This page follows one nanobody design against the PilT protein domain protein from Bacteria, substitution by substitution. All structures and rankings here come from a structure prediction model, and none has been tested at the bench. Residues are numbered sequentially along each chain.

Target sequence: MNLLLDTHVFLWAVENNPNLSPAARAAIQDGGNVVYVSAATAWEIAIKRAIGKLKTPEGDYLEELNLHRFTPLNITTEHALAVEALPPHHKDPFDRMLIAQAQEEHLTIITRDQRLSLYDTKIIET

Starting nanobody: QVQLQESGGGLVQAGGSLRLSCAASGNTSDIYAMGWYRQAPGKEREFVAAISIKGNTNYADSVKGRFTISRDNAKNTVYLQMNSLKPEDTAVYYCASGSRTYWGQGTQVTVSS

Folding the sequences together gives this model.
Amino acid sequence: MNLLLDTHVFLWAVENNPNLSPAARAAIQDGGNVVYVSAATAWEIAIKRAIGKLKTPEGDYLEELNLHRFTPLNITTEHALAVEALPPHHKDPFDRMLIAQAQEEHLTIITRDQRLSLYDTKIIET
Amino acid sequence: QVQLQESGGGLVQAGGSLRLSCAASGNTSDIYAMGWYRQAPGKEREFVAAISIKGNTNYADSVKGRFTISRDNAKNTVYLQMNSLKPEDTAVYYCASGSRTYWGQGTQVTVSS
Repeated sequence: MNLLLDTHVFLWAVENNPNLSPAARAAIQDGGNVVYVSAATAWEIAIKRAIGKLKTPEGDYLEELNLHRFTPLNITTEHALAVEALPPHHKDPFDRMLIAQAQEEHLTIITRDQRLSLYDTKIIET
Repeated sequence: QVQLQESGGGLVQAGGSLRLSCAASGNTSDIYAMGWYRQAPGKEREFVAAISIKGNTNYADSVKGRFTISRDNAKNTVYLQMNSLKPEDTAVYYCASGSRTYWGQGTQVTVSS
């Protein structure tokens, strides 16, 4: 499977947080799966750290990706334009970017947010 | 592939009710959500309502409290119950998969004053 982590799931994975369900953790750790983390997640984290609302990850962001075998996923112009057509089930611009990328790249999203199922996107609930 | 077939459109007086149906056929294992969109003459197509396979719903603000989306998973059919209809609800109503990969042909709804 080709997996895309939402921002909370990424943070839970790198901190070994028990909020990450056993099924989601097993999928992330399965060597047969590719695990993507979007530039949208990097952007959201950078903003929140700059304004003091987030302290993690403590280490270098790109080093955390390498340590966990997470593949960075760039945002393309095609991904960005695809956001316009998304119905208003979800309003957070970072999550809307993840949804657009998952649809365009045929990725399965690991998330706690059941509203993402309204986009007909494959999810692993955690 | 997947075919979506709308039915139940027609002419109705303002304040009346109408129920639309959307039957999905073919390889429906790829469809986890379905929804309704509408397009009035000279306007862009707009979202109306959606429902997931787990029963989660969302509605456009303009139809909240008047429209109810439901589904029968055994029949692969989604319904739109439209109550308290207004002339501004006049449009072609389209059924679509949640990814919007698959669309029906549309059914006309006309609400007279």

The starting design sat on two stretches of the target: a proline-rich turn (A85 to H89) and the end of a helix with the loop after it (Q114 to K122). From CDR1, the binder's Y32 and A33 each made a backbone hydrogen bond to the target's D120. From CDR2, S52 lay against S117, K54 formed a salt bridge with E125, N56 bonded to the backbone of Q114, and N58 bonded to H89 and the backbone of P88. From CDR3, S99 paired backbone to backbone with Y119, while R100 reached the backbone of A85. The framework residue F47 covered P87, P88 and H89. This design was the first lead.

The first candidate carried N56V+R100E. In the current lead, N56 hydrogen-bonded to the backbone of Q114, and R100 bonded to the backbone of A85 while resting on A85 and P87. By the score the candidate was level with the lead, which stayed in place. V56 now lay against Q114, R115 and L118, whereas E100 kept only P87. A plausible reading is that new nonpolar contact at 56 offset the lost bond at 100, but the pair was not separated.

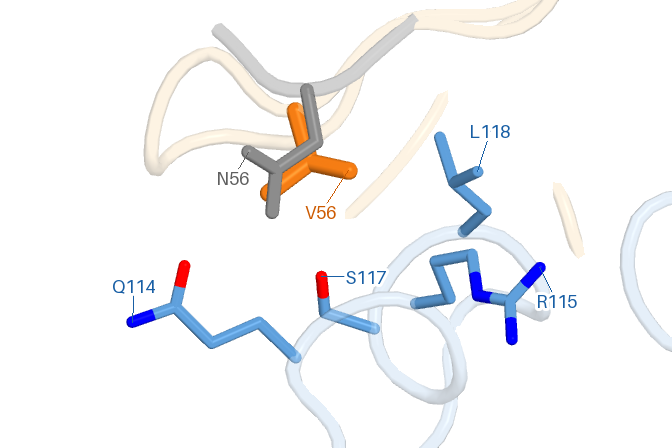
N56V in CDR2, with the old side chain in gray, the new one in orange and the target's Q114, R115, S117 and L118 in blue. The close-ups each come from a single predicted structure, whose polar contacts are dashed; the discussion ignores those that don't recur across predictions.

The next candidate combined I31T+Y32F in CDR1. I31 only grazed the target's D120, while Y32 made its backbone bond there and also covered K122. The pair was predicted to impair binding, and the lead was kept. The model gave no trustworthy placement for the variant, so its contacts cannot be read. Nor do the old ones explain the loss, since the bond at 32 came from the backbone, which both residues have.

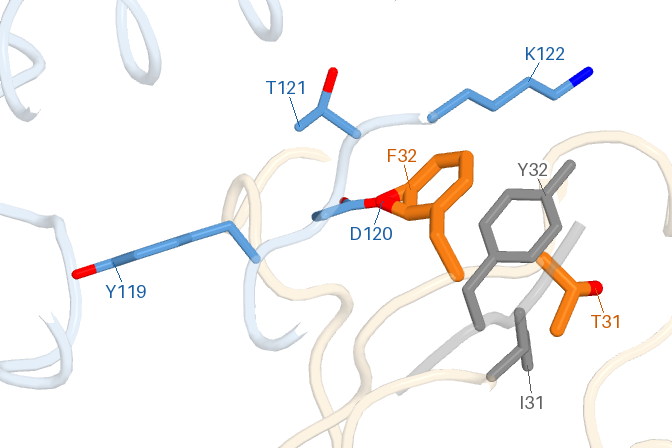
I31T and Y32F beside the target's Y119, D120, T121 and K122.

Y32R+N56V came next, again starting from Y32 on D120 and K122 and N56 on the backbone of Q114. This candidate was superior by the score and became the current lead. R32 kept the backbone bond to D120, though its positive charge now sat close to that of K122. V56 again lay against Q114, R115 and L118, and S52 gained a hydrogen bond to S117, while the S99 pairing with Y119 was lost. The added nonpolar contact at 56 may have helped, but the two substitutions were not tested apart.

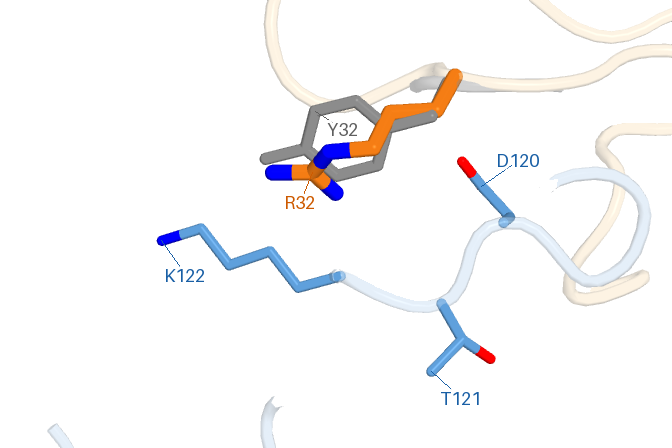
Y32R next to the target's D120, T121 and K122.

On that lead, S52Y+V56W enlarged two CDR2 side chains. S52 bonded to and rested on S117, and V56 covered Q114, R115 and L118. The candidate ranked far worse, leaving the lead unchanged. No reliable pose came out of the model. Both new residues are much larger than the old ones, so crowding against the helix is a likely cause.

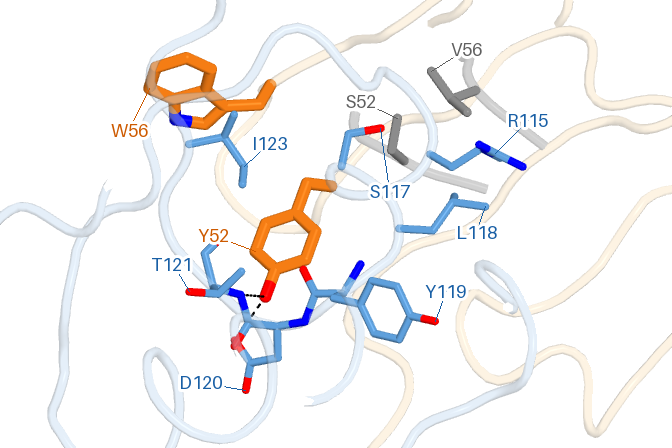
S52Y and V56W near the target's R115, S117, L118 and Y119, with D120, T121 and I123 also drawn.

I51Y+G98Y placed a tyrosine in CDR2 and another in CDR3. I51 had only slight contact with L118, and G98 had little more with L118, Y119 and D120. This was a far poorer predicted binder, and the lead stood. The variant could not be placed with confidence. Bulk probably counted against it, above all at 98, where glycine has no side chain at all.

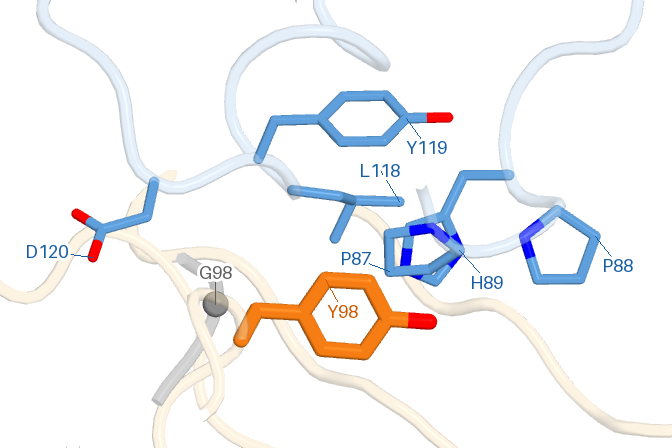
G98Y in CDR3, facing the target's P87, P88, H89, L118, Y119 and D120.

The following candidate, R32Y+R100G, restored the original tyrosine at 32 and removed the side chain at 100. R32 held D120 through its backbone and lay near K122; R100 bonded to the backbone of A85 and touched P87. The change was predicted to weaken binding, so the lead remained. Y32 still made the D120 bond, but G100 had no steady contact. G98 and S99 gained backbone bonds to D120, while K54 lost its salt bridge with E125 and N58 its bond to P88. Losing the arginine's polar reach may have cost most, though the pair leaves this open.

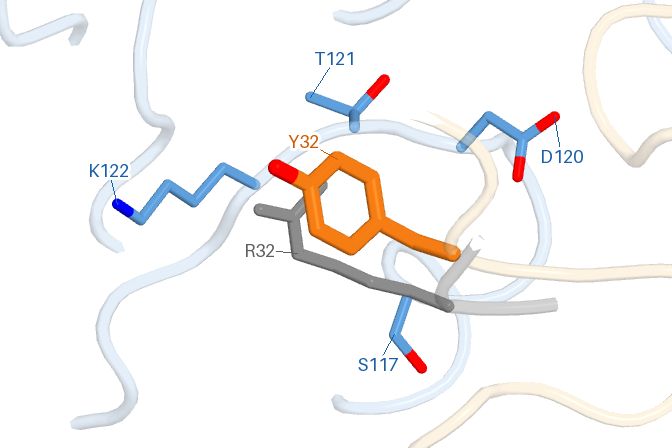
R32Y with the target's S117, D120, T121 and K122.

With A33P+S52A, the substitutions fell at two residues in direct contact. A33 touched L118 and D120 and made a backbone bond to the latter, and S52 bonded to S117. The candidate ranked worse and was not carried forward. Its pose was too uncertain to list contacts. Alanine lacks the hydroxyl group of serine, so the bond to S117 could not have been replaced at 52; the share due to A33P is unknown.

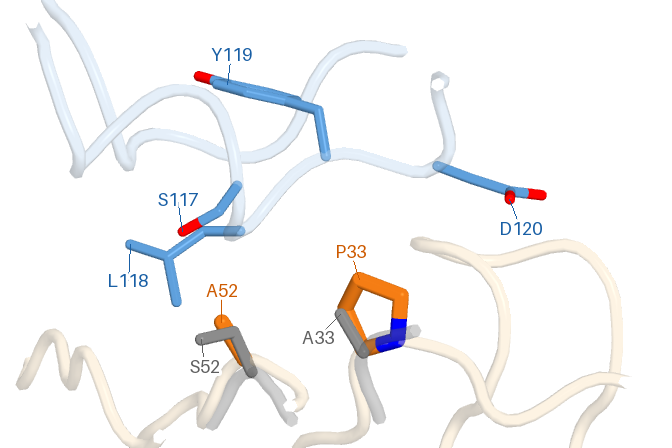
A33P and S52A around the target's S117, L118, Y119 and D120.

I31H+N58L then changed one residue at the edge and one at the center. I31 only brushed D120, while N58 bonded to H89 and to the backbone of P88. The result was far inferior by the score, and the lead was unaffected. Again the model offered no dependable pose, and nothing in the contacts shows which substitution was responsible.

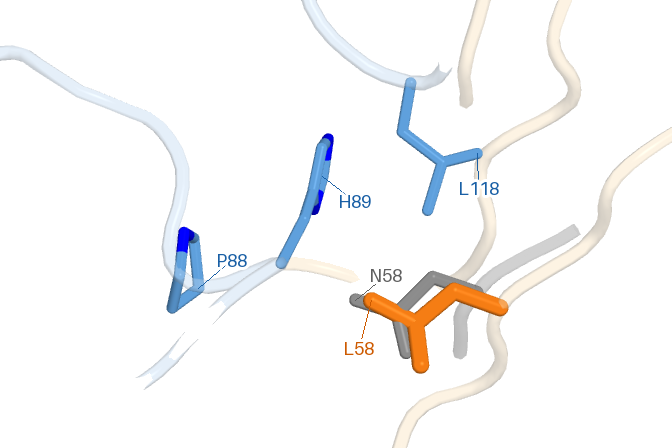
N58L, from the candidate that also carried I31H, by the target's P88, H89 and L118.

N58L appeared again in K54D+N58L. Here K54 held a salt bridge with E125, and N58 had the same bonds to P88 and H89. This candidate was predicted to improve binding and became the current lead. D54 touched nothing steadily, but L58 lay on H89 and L118, and both G98 and S99 gained backbone bonds to D120. The nonpolar leucine probably suited L118, although the contribution of K54D cannot be separated.

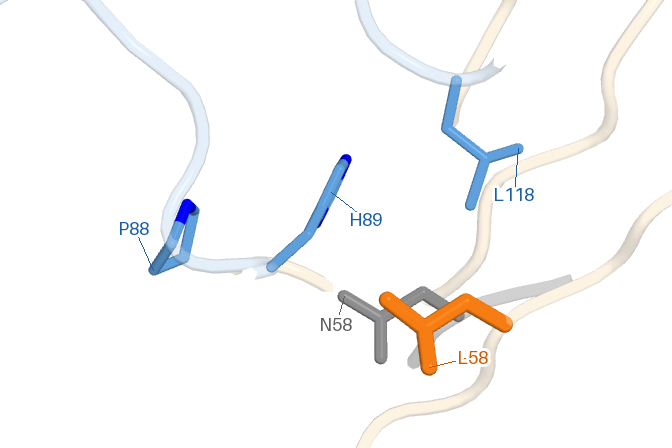
N58L, from the candidate that also carried K54D, by the target's P88, H89 and L118.

A33H+G98F put two rings close to D120. In the new lead, A33 rested on L118, and both A33 and G98 made backbone bonds to D120. The candidate ranked far worse, and the lead held. The model did not settle on a pose. Both side chains were much larger than those they replaced, which probably left too little room.

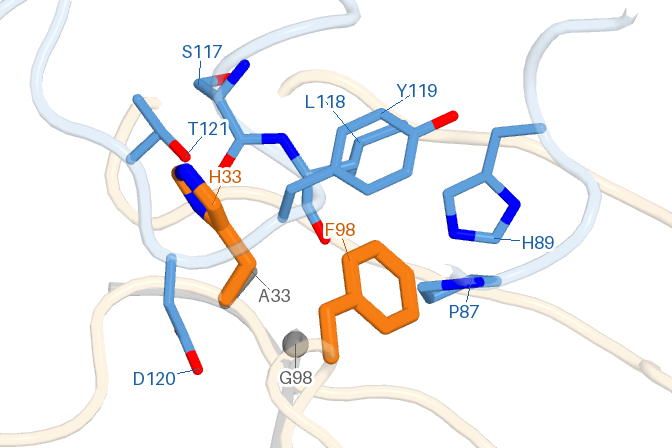
A33H and G98F, laid onto the earlier design's pose, with the target's P87, H89, S117, L118, Y119, D120 and T121.

A50F+R100W also introduced aromatic bulk. A50 came only marginally near H89 and L118, while R100 bonded to the backbones of A85 and L86 and lay on P87. Binding was predicted to be greatly impaired, and the lead stayed. No contacts could be assigned with confidence. Tryptophan lacks arginine's charge and most of its hydrogen-bonding capacity, a likely handicap at 100, but A50F may have done as much harm.

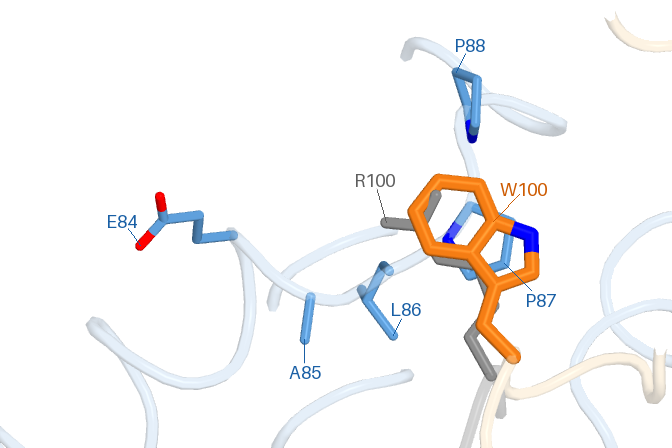
R100W near the target's E84, A85, L86, P87 and P88.

In V56T+G98S both substitutions were small. V56 lay on Q114 and L118, and G98 made its backbone bond to D120. Even so, this was a far poorer predicted binder, and the lead did not change. The pose was unreliable. Threonine is more polar than valine, which may suit L118 less well, but the size of the drop is not explained by the contacts.

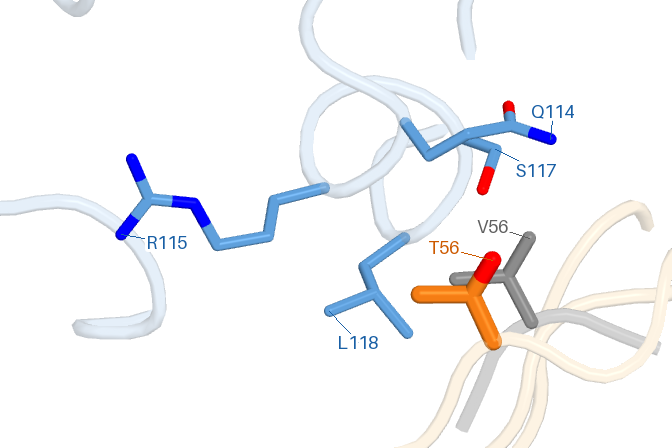
V56T beside the target's Q114, R115, S117 and L118.

R32L+M34L brought two leucines into CDR1. R32 made the backbone bond to D120 and lay against D120 and K122; M34 had no steady contact with the target. The candidate ranked better and became the current lead. L32 kept every listed contact of R32, and L34, like M34, touched nothing steadily. The contacts therefore do not account for the gain.

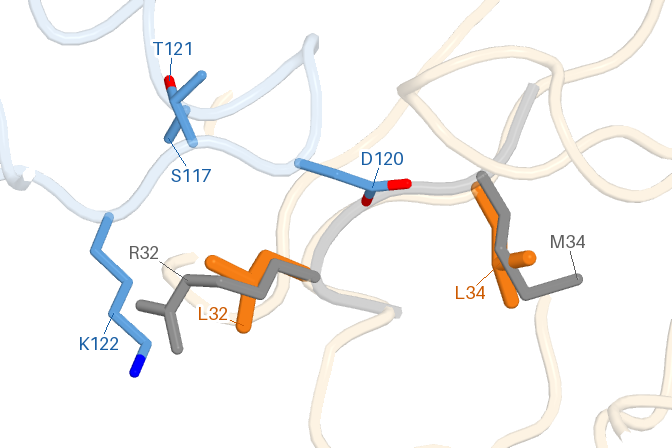
R32L and M34L, with the target's S117, D120, T121 and K122.

S52Q+S99D altered two serines at the interface. S52 bonded to S117, and S99 bonded to D120 through both backbone and side chain. The pair was predicted to weaken binding severely, so the lead was retained. No firm pose emerged. D99 would bring a negative charge to the negatively charged D120, and repulsion there is a reasonable suspicion.

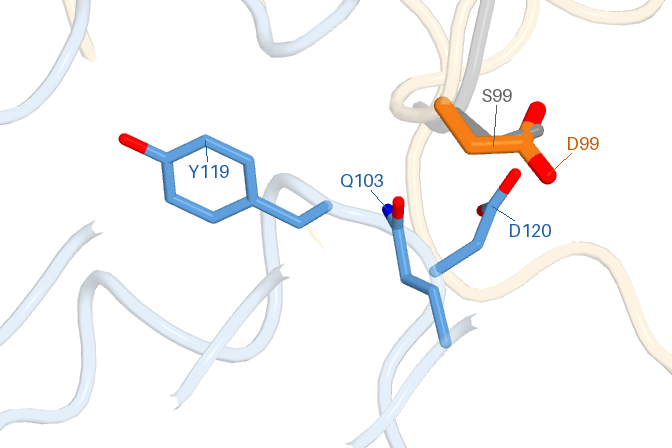
S99D, laid onto the earlier design's pose, with the target's Q103, Y119 and D120.

D30E+R100G tested glycine at 100 again. D30 only skirted D120, and R100 held the backbones of A85 and L86 and lay on P87. The candidate was inferior by the score and was set aside. E30 sat much as D30 had, G100 kept only traces of contact with A85 and P87, and V56 lost its hold on R115 and L118. The missing arginine side chain is the likelier cause, given how little changed at 30.

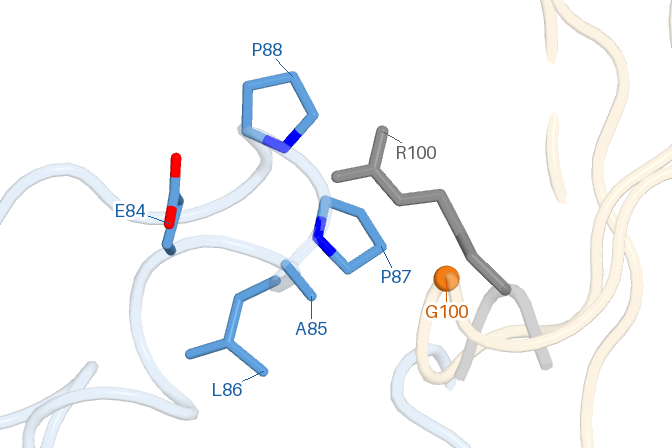
R100G with the target's E84, A85, L86, P87 and P88.

D30E returned in D30E+T101K. D30 was still at the margin of D120, and T101 had no steady contact. The candidate was on a par with the lead, which was kept. E30 remained marginal and K101 reached nothing steadily, in keeping with two positions that contribute little.

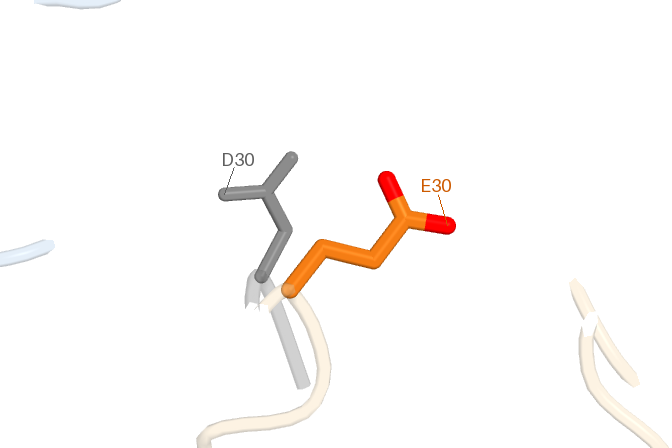
D30E in CDR1, where no target residue lies close enough to be drawn.

The best design overall was therefore the lead set by R32L+M34L. It differed from the start by Y32L, M34L, K54D, N56V and N58L, and ranked far better, with a predicted interface of moderate confidence.

Final nanobody: QVQLQESGGGLVQAGGSLRLSCAASGNTSDILALGWYRQAPGKEREFVAAISIDGVTLYADSVKGRFTISRDNAKNTVYLQMNSLKPEDTAVYYCASGSRTYWGQGTQVTVSS

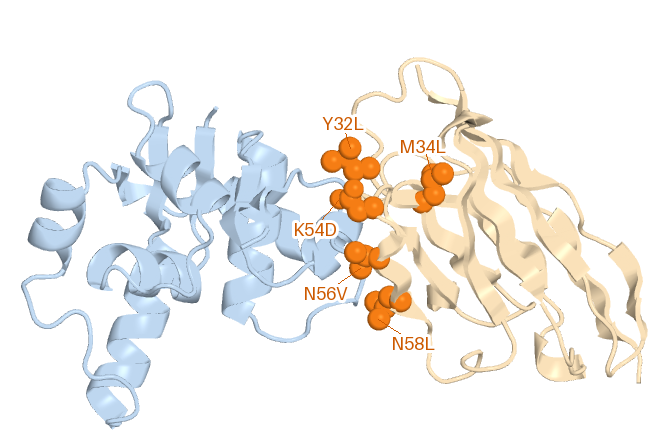
The whole final complex, with the target in pale blue, the binder in pale orange and the side chains that differ from the start as orange spheres.

The predictions favor a binder that meets this target with small residues around D120, nonpolar ones over L118 and H89, and an arginine at the proline-rich turn. At 56, valine served well, while tryptophan and threonine appeared only in candidates that fell far behind. At 58, leucine featured in one much weaker candidate and one improved one, so its benefit may depend on its partners. R100 seems worth keeping for its bonds to the backbones of A85 and L86: both candidates with glycine ranked worse and the one with tryptophan far worse, though glutamate, paired with N56V, broke even.

Around D120, small residues are the safer choice. G98 did not tolerate tyrosine, phenylalanine or serine in the pairs tried, and S99 is best left without a negative charge. A33 is best kept small, and S52, which bonds to S117, had no successful replacement. Position 32 was more permissive: tyrosine, arginine and leucine all kept the backbone bond to D120, and leucine was in the best design. The salt bridge from K54 to E125 looks dispensable. Since nearly every substitution was tested alongside another, these are leanings rather than rules.